An isoleucine stands out on this face of the target, a DUF3617 family protein from Hyphomicrobiales: it offers a hydrophobic side chain among strands rich in arginine and glycine. The binder was a 120-residue nanobody (VHH), numbered here sequentially rather than by an antibody scheme.

Target sequence: MLYRLALATLLIATVPALAQPRAAERRSTDFAGQWASQPGGRAGVEIRVSGHQIEAREVFTTRTASSCGTRGGGQVNGLTANIRFQGICADGRTTSDTRCTVTLETRDRIKTSCRNGHTAVLHRVGR

Starting nanobody: EVQLVESGGGLVKPGGSLRLSCAASGFISRFILMAWFRQAPGKEREFVSAIFSFGETAYADSVKGRFTISRDNAKNSLYLQMNSLRAEDTAVYYCAAVRFDSDLGFKHYWGQGTLVTVSS

Modelled complex:
Amino acid sequence: MLYRLALATLLIATVPALAQPRAAERRSTDFAGQWASQPGGRAGVEIRVSGHQIEAREVFTTRTASSCGTRGGGQVNGLTANIRFQGICADGRTTSDTRCTVTLETRDRIKTSCRNGHTAVLHRVGR
Amino acid sequence: EVQLVESGGGLVKPGGSLRLSCAASGFISRFILMAWFRQAPGKEREFVSAIFSFGETAYADSVKGRFTISRDNAKNSLYLQMNSLRAEDTAVYYCAAVRFDSDLGFKHYWGQGTLVTVSS
């Protein structure tokens, strides 16, 4: 009787502790920020997320809001976004058009794949 | 459906000021671009000012330094502060917005306009 209780207690005591390290949780809001074509590089793209909406723009050293610039808009679902990139001018005119699938591979890495065959990997700029 | 409604137009003397407002029925934080246009009698509609979602602003040369565009996401409104008004600023002023639609691309919305008359 005593030895069976002791063995059962030892078996329970040998159940592994489940205090596992927390995995970094990625969320759709992690798309937000500034992104570069090379790790540690200068930002080339800025992304914002609001609910299920996502916006992107090319980052320039000169603000030319009276001219046309590349803007992206679309929907995010989980760790994937579908973004349509167009040139849009301050006066509302639109130019060039392409569609891309954008995937948040890690909190600091995104991959783009566009209908025109273009692909890119972007890296988060400075936190 | 997005609706844009302008207000604040009226009669003002040269050198005076007016503030136009544009109330939106949808969340303005979802517009990539909001803008003011104007149309004087017998003329084509012309660009006045714009504000992008990222905060960049643009102005027509004829209004730069006199007009200031702004928006208030909490009040769901776009504004145009017009100072040092001139007779040539007389027009119907229109609020415009651009929203993304993933199937249709950028979708444009227009208000009905508000009249500004600058006269002695």

Nothing was measured experimentally; all structures and binding effects are computational predictions. Each mutant was compared with its parent, the best design up to that point. All substitutions were in the nanobody and came in groups, so explanations for individual positions are inferences.

## Mutant 1: Ser53Met + Ser102Asp

Ser53 in CDR2 hydrogen-bonded to target Glu55 and, through its backbone, to target Arg48. The backbone of Ser102 in CDR3 bonded to target Arg99. The mutant was predicted to perform far worse against the target than the parent.

No reliable binding pose emerged. Methionine cannot replace serine's hydroxyl bond and may have been too long for the space, though the aspartate could also have contributed.

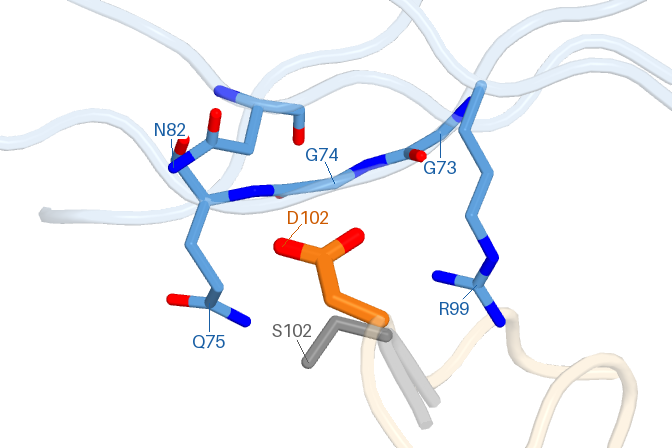
Ser102Asp near target Gln75, Asn82 and Arg99, with the old side chain gray, the new one orange and target residues blue. Here and below, any dashes link polar atoms that lie close in one sampled model; the text goes by what most predictions agree on, which may be fewer bonds.

## Mutant 2: Phe52Trp + Ser102Arg + Phe106Val

Phe52 in CDR2 lay against target Arg71 and Ala90, Ser102 bonded to target Arg99, and Phe106 in CDR3 covered target Gln86, Ile88 and Thr94. In the calculation, this mutant bound far less strongly than the parent.

Its placement was uncertain. Valine probably covered less of the Ile88 patch, while tryptophan may have crowded its neighbours and arginine added positive charge beside a target arginine.

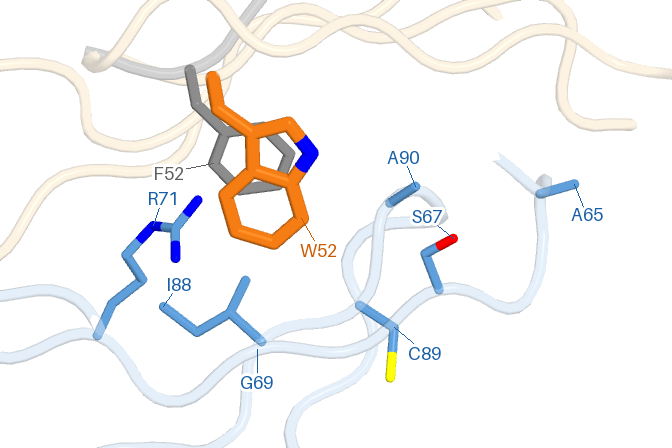
Phe52Trp with target Arg71, Ile88, Cys89 and Ala90.

## Mutant 3: Arg30Gln + Phe52Ile + Phe54Ile

Arg30 in CDR1 touched target Gln53, and Phe52 met target Arg71 and Ala90. Phe54 in CDR2 rested on target Glu46, Arg48, Glu55, Ala56 and Arg57. With these substitutions, the nanobody was expected to grip far more loosely than the parent.

The new contacts could not be assigned. Flat rings pack well along arginine side chains, and branched isoleucines were plausibly poor replacements.

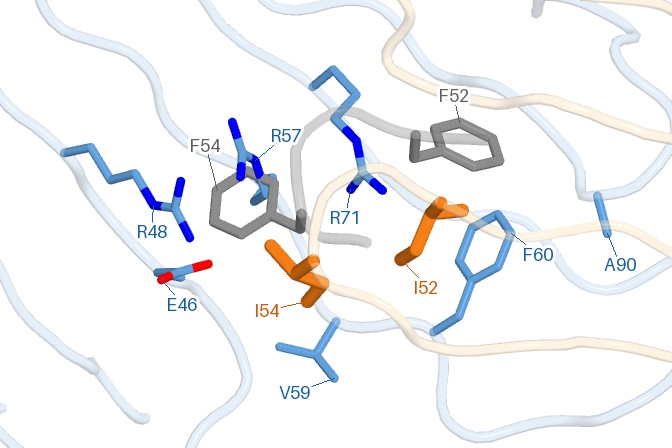
Phe54Ile and Phe52Ile with target Glu46, Arg48, Arg57, Arg71 and Ala90.

## Mutant 4: Ser53His + Glu56Gln + Gly105Gln

Ser53 bonded to target Arg48 and Glu55, while Glu56 in CDR2 formed salt bridges with target Arg57 and Arg71. Gly105 in CDR3 grazed target Arg84 and Gln86. In the presence of these substitutions, predicted binding appeared greatly diminished.

There was no dependable pose to inspect. Neutral glutamine would give up the salt bridges at 56, and histidine may not have fitted at 53.

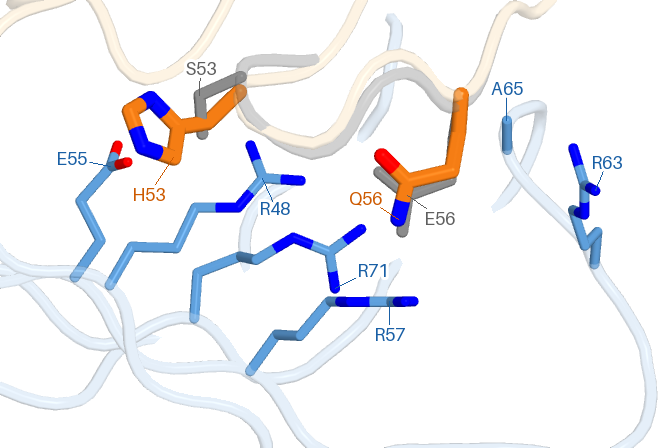
Glu56Gln and Ser53His with target Arg48, Glu55, Arg57 and Arg71.

## Mutant 5: Arg30Ser + Phe54Trp + Asp103Tyr

Arg30 touched target Gln53, Phe54 occupied the patch around target Arg48 and Arg57, and Asp103 in CDR3 made a backbone hydrogen bond to target Arg99. What these substitutions did to predicted binding was strengthen it, and the mutant became the parent.

The nanobody shifted, bringing Trp54 against target Gly69. Ser30 had no lasting contact, and Tyr103 only brushed target Gln75 and Arg84. Elsewhere, binder Ile32, Phe52 and Phe100 gained contacts with target Ile88, Cys89 and Arg71, respectively, while Ser53 lost its bond to target Arg48. The new side chains' own contacts did not explain the gain, which may have come from the wider repacking.

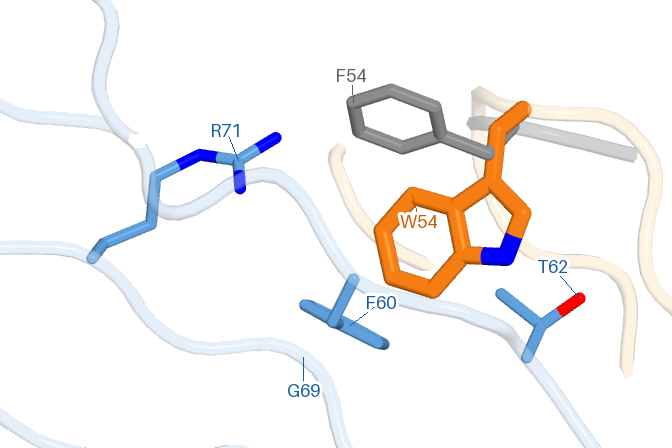
Phe54Trp with target Phe60, Thr62, Gly69 and Arg71.

## Mutant 6: Leu33Val + Ala58Leu + Phe106Leu

In the new parent, Leu33 in CDR1 pressed on target Ala90, which Ala58 in CDR2 just reached. Phe106 spanned target Arg71, Gln86, Gly87, Ile88 and Thr94. The mutant's computed performance was far worse than the parent's.

It found no convincing pose. The smaller residues at 33 and 106 may have left gaps despite remaining hydrophobic, or Leu58 may have been too bulky.

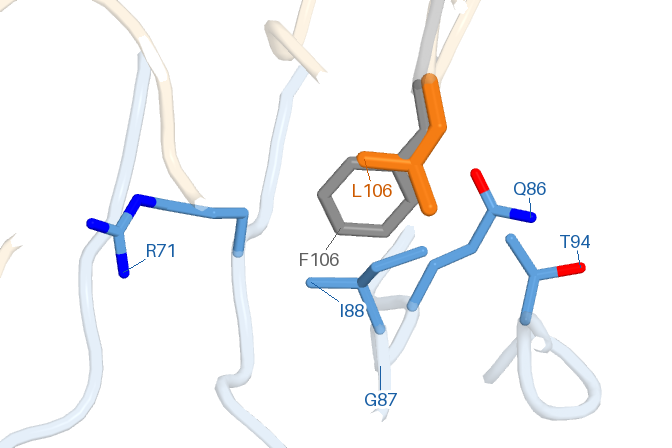
Phe106Leu with target Arg71, Gln86, Gly87, Ile88 and Thr94.

## Mutant 7: Ser53Gln + Glu56His + Val98Arg

Ser53 now only skimmed target Arg71, Glu56 hydrogen-bonded to target Ser67, and Val98 in CDR3 sat against target Ile88. This mutant was predicted to bind much less strongly than the parent.

Its geometry was unresolved. A charge beside hydrophobic Ile88 could have been costly, as could either CDR2 change.

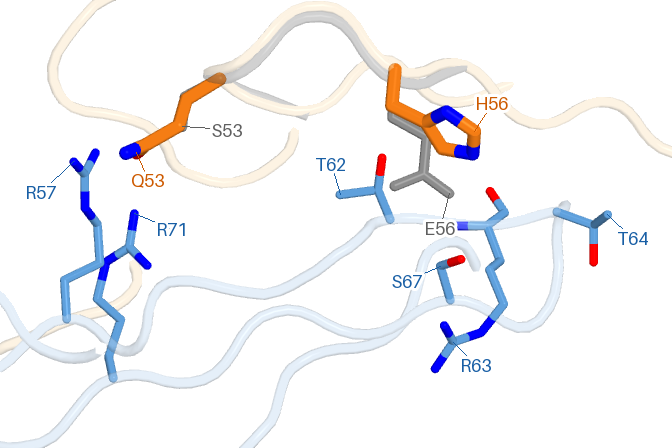
Glu56His and Ser53Gln with target Arg57, Arg63, Ser67 and Arg71.

## Mutant 8: Phe100Ser + Ser102Phe

Phe100 in CDR3 lay across target Glu55, Arg71, Gly72 and Gly73. Ser102 bonded to target Gln53 and touched Gly73. Once the two were swapped, the modelled grip was looser than the parent's.

Ser100 hydrogen-bonded to target Gln86. Phe102 contacted target Asn82, Ile83, Arg84 and Arg99, with a backbone bond to Arg84, while Phe106 lost target Arg71. Glycines leave a strand's backbone open to a flat ring, and the new contacts apparently did not make up for removing the ring at 100.

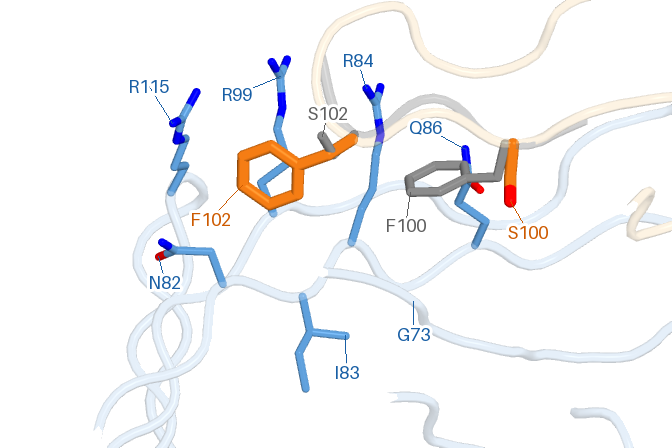
Ser102Phe and Phe100Ser with target Gly73, Asn82, Arg84, Gln86 and Arg99.

## Mutant 9: Trp54Phe + Phe100Arg + Ser102Arg

Trp54 touched target Gly69, Phe100 covered the target's glycine-rich strand, and Ser102 bonded to target Gln53. With these substitutions present, computed binding appeared diminished.

The pose moved, and Phe54 returned to the patch around target Arg48. Arg100 formed a salt bridge with target Glu55 and bonded to the backbone of target Gly72, while Arg102 hardly reached target Arg84 and Arg99. The cost of desolvating charges on an already basic surface may have outweighed the new bonds.

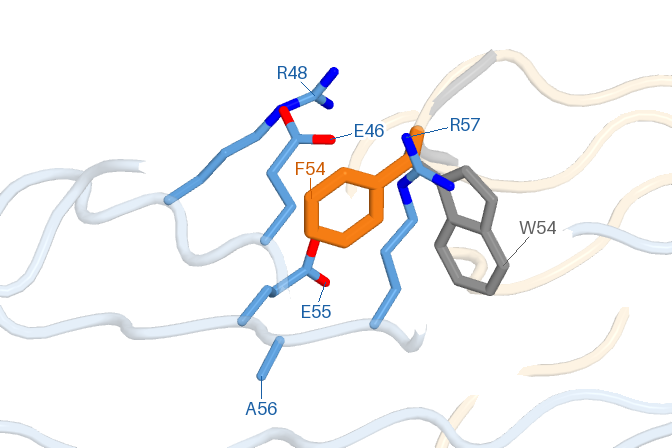
Trp54Phe with target Glu46, Arg48, Glu55, Ala56 and Arg57.

## Mutant 10: Trp54Phe + Phe106Ala

Trp54 rested on target Gly69, and Phe106 covered target Ile88 and its neighbours. The predicted effect of this pair was to weaken binding greatly.

In a shifted pose, Phe54 met target Glu46, Arg48 and Arg57, and binder Glu56 regained its salt bridges. Ala106 made only a backbone bond to target Gln86, and Val98 lost target Ile88. Uncovering that isoleucine seemed the likeliest cause.

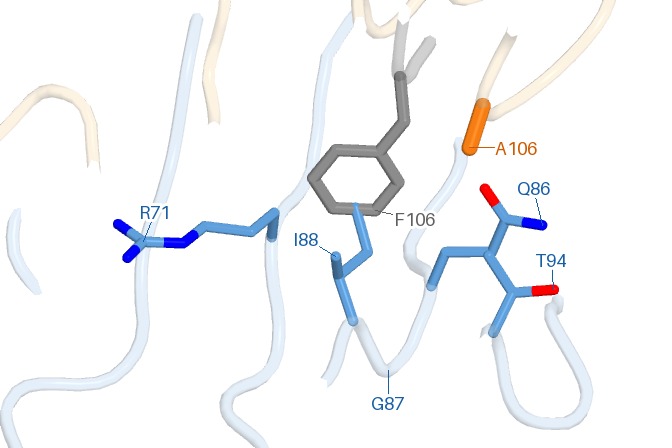
Phe106Ala with target Arg71, Gln86, Ile88 and Thr94.

## Mutant 11: Ile32Val + Phe100Arg + Ser102Arg

Ile32 in CDR1 contacted target Gly69, Arg71 and Ile88, while Phe100 and Ser102 both lay against target Gly73. This mutant performed far worse than the parent in the prediction.

No trustworthy pose resulted. It shared its two arginines with mutant 9, which cast more suspicion on that pair than on the valine.

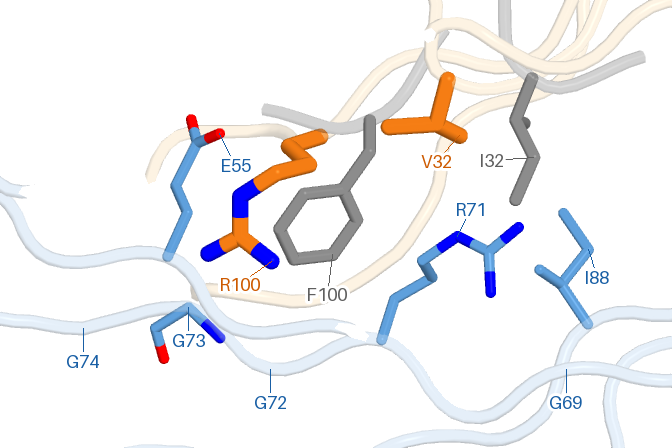
Phe100Arg and Ile32Val with target Glu55, Arg71, Gly73 and Ile88.

## Mutant 12: Ile32Tyr + Trp54Glu + Ser102His

Ile32 touched target Gly69, Arg71 and Ile88, Trp54 shared the Gly69 contact, and Ser102 bonded to target Gln53. The mutant was computed to bind less strongly than the parent.

Tyr32 kept target Arg71 and Ile88, and Glu54 formed salt bridges with target Arg57 and Arg71. His102 met target Gln53 and Glu55 and bonded backbone to backbone with target Gly74. However, binder Leu33, Phe52 and Phe106 lost target Ala90, Cys89 and Gly87, respectively. That packing may have been worth more than the added polar bonds.

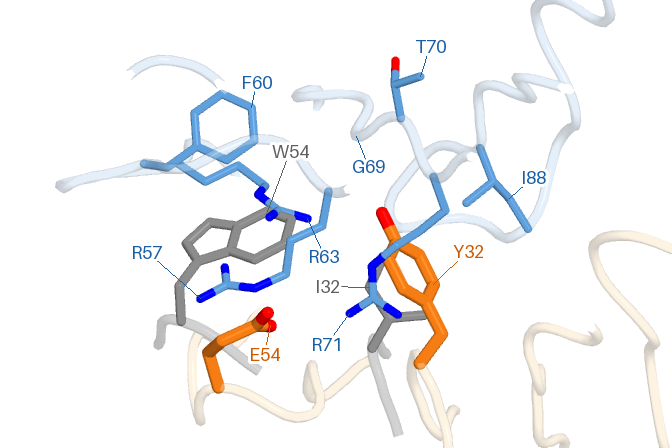
Ile32Tyr and Trp54Glu with target Arg57, Gly69, Arg71 and Ile88.

## Mutant 13: Ser53Arg + Phe100Tyr + Gly105Lys

Ser53 lightly touched target Arg71, Phe100 lay on the glycine-rich strand, and Gly105 skirted target Arg84 and Gln86. After these substitutions, the expected grip was far looser than the parent's.

The complex could not be modelled with confidence. Arg53 may have been crowded or repelled by target Arg71, but the tyrosine and lysine could not be cleared of blame.

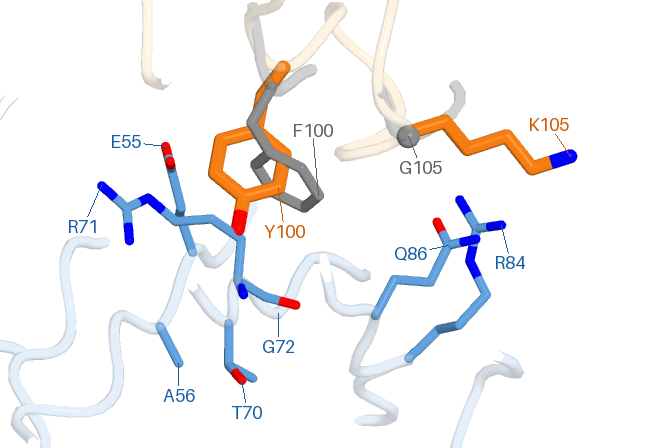
Phe100Tyr and Gly105Lys with target Glu55, Arg71, Arg84 and Gln86.

## Mutant 14: Ile32Val + Val98Tyr

Ile32 and Val98 both contacted target Ile88, and Ile32 also reached target Gly69 and Arg71. In the presence of this pair, predicted binding appeared enhanced, and both substitutions were carried forward.

Val32 retained target Arg71 and Ile88, while Tyr98 stretched from target Ile88 to Gly92. Leu33 also reached target Ile88, and Phe106 added a backbone bond to target Gln86. Fuller enclosure of the isoleucine was a plausible reason.

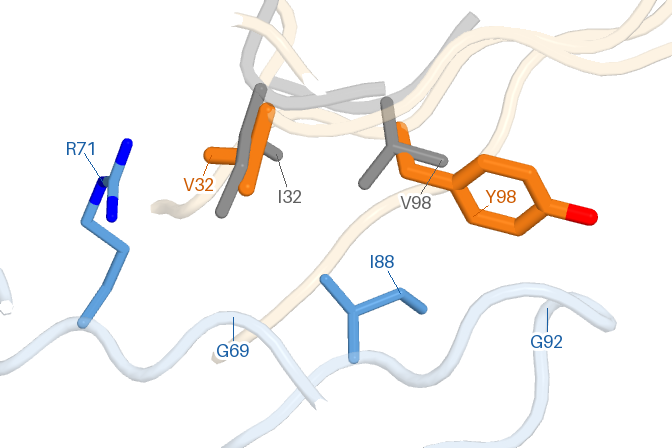
Ile32Val and Val98Tyr with target Gly69, Arg71, Ile88 and Gly92.

## Mutant 15: Leu33Asp + Gly105Tyr + Phe106His

Leu33 sat against target Ile88 and Ala90, Gly105 grazed target Arg84 and Gln86, and Phe106 covered the Ile88 patch. What this set did to modelled binding was weaken it sharply.

No clear pose was obtained. Aspartate and histidine probably made poor partners for a nonpolar patch, and tyrosine may have disturbed the loop.

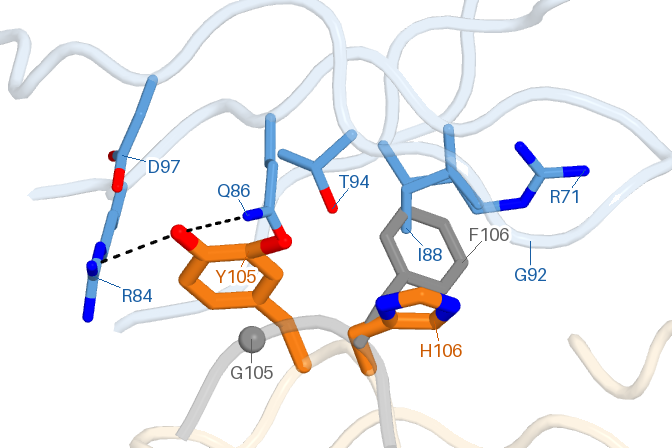
Phe106His and Gly105Tyr with target Arg84, Gln86, Ile88 and Thr94.

## Mutant 16: Ser30Arg + Trp54Phe + Gly105Arg

Ser30 had no persistent contact, Trp54 touched target Gly69, and Gly105 brushed target Arg84 and Gln86. The mutant was predicted to perform better than the parent and replaced it.

The pose shifted, seating Phe54 on target Glu46, Arg48, Glu55, Ala56 and Arg57. Binder Phe37, Phe52 and Ser53 regained target Asp91, Arg71 and Arg48, respectively. Arg30 made no stable contact, and Arg105 only skimmed target Arg84 and Arg99. Reseating CDR2 may have helped, but Trp54Phe also appeared in mutants 9 and 10, so any benefit depended on the surrounding sequence.

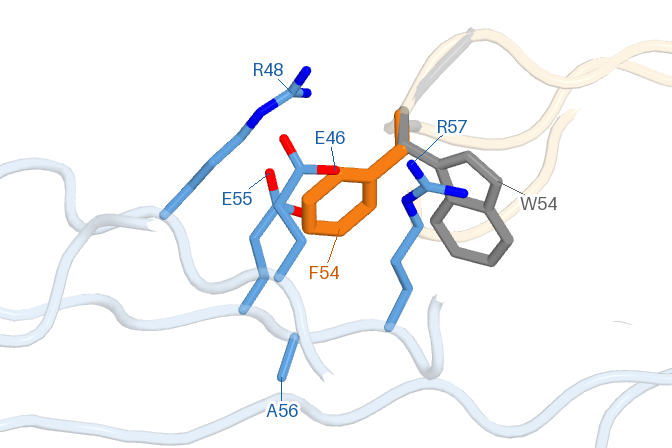
Trp54Phe with target Glu46, Arg48, Glu55, Ala56 and Arg57.

## The best design and what the target wants

Mutant 16 was the best overall, with far better predicted binding than the start. Positions 30 and 54 had reverted, leaving Ile32Val + Val98Tyr + Asp103Tyr + Gly105Arg as the net change.

Final nanobody: EVQLVESGGGLVKPGGSLRLSCAASGFISRFVLMAWFRQAPGKEREFVSAIFSFGETAYADSVKGRFTISRDNAKNSLYLQMNSLRAEDTAVYYCAAYRFDSYLRFKHYWGQGTLVTVSS

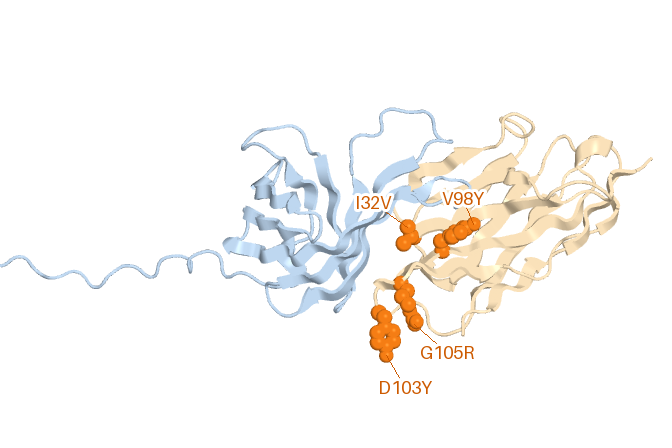
The whole final complex, with the target pale blue, the binder pale orange and side chains that differ from the start as orange spheres.

The predictions favored hydrophobic cover over target Ile88 and the loop after it. In the confidently modelled final interface, binder Phe106 covered target Ile88 and Thr94, Leu33 and Ala50 met target Ala90, and Tyr98 reached target Gly92. Framework Phe37 and Phe47 lay against target Asp91.

On the target's charged strands, they favored rings at binder 52 and 54, a small hydrogen-bonding serine at 53, and glutamate at 56 to pair with target Arg57 and Arg71. In CDR3, they favored phenylalanine at 100 over target Gly72 and Gly73, with backbone bonds from Tyr103 to target Arg99 and from Leu104 to target Arg84 and Arg99.

No substitution was tested alone, but every mutant that enlarged Ser53 or replaced Leu33, Phe52, Glu56, Phe100, Ser102 or Phe106 had weaker predicted binding. The predictions argued against giving up those residues, putting charge beside target Ile88, or trading aromatic packing for extra salt bridges.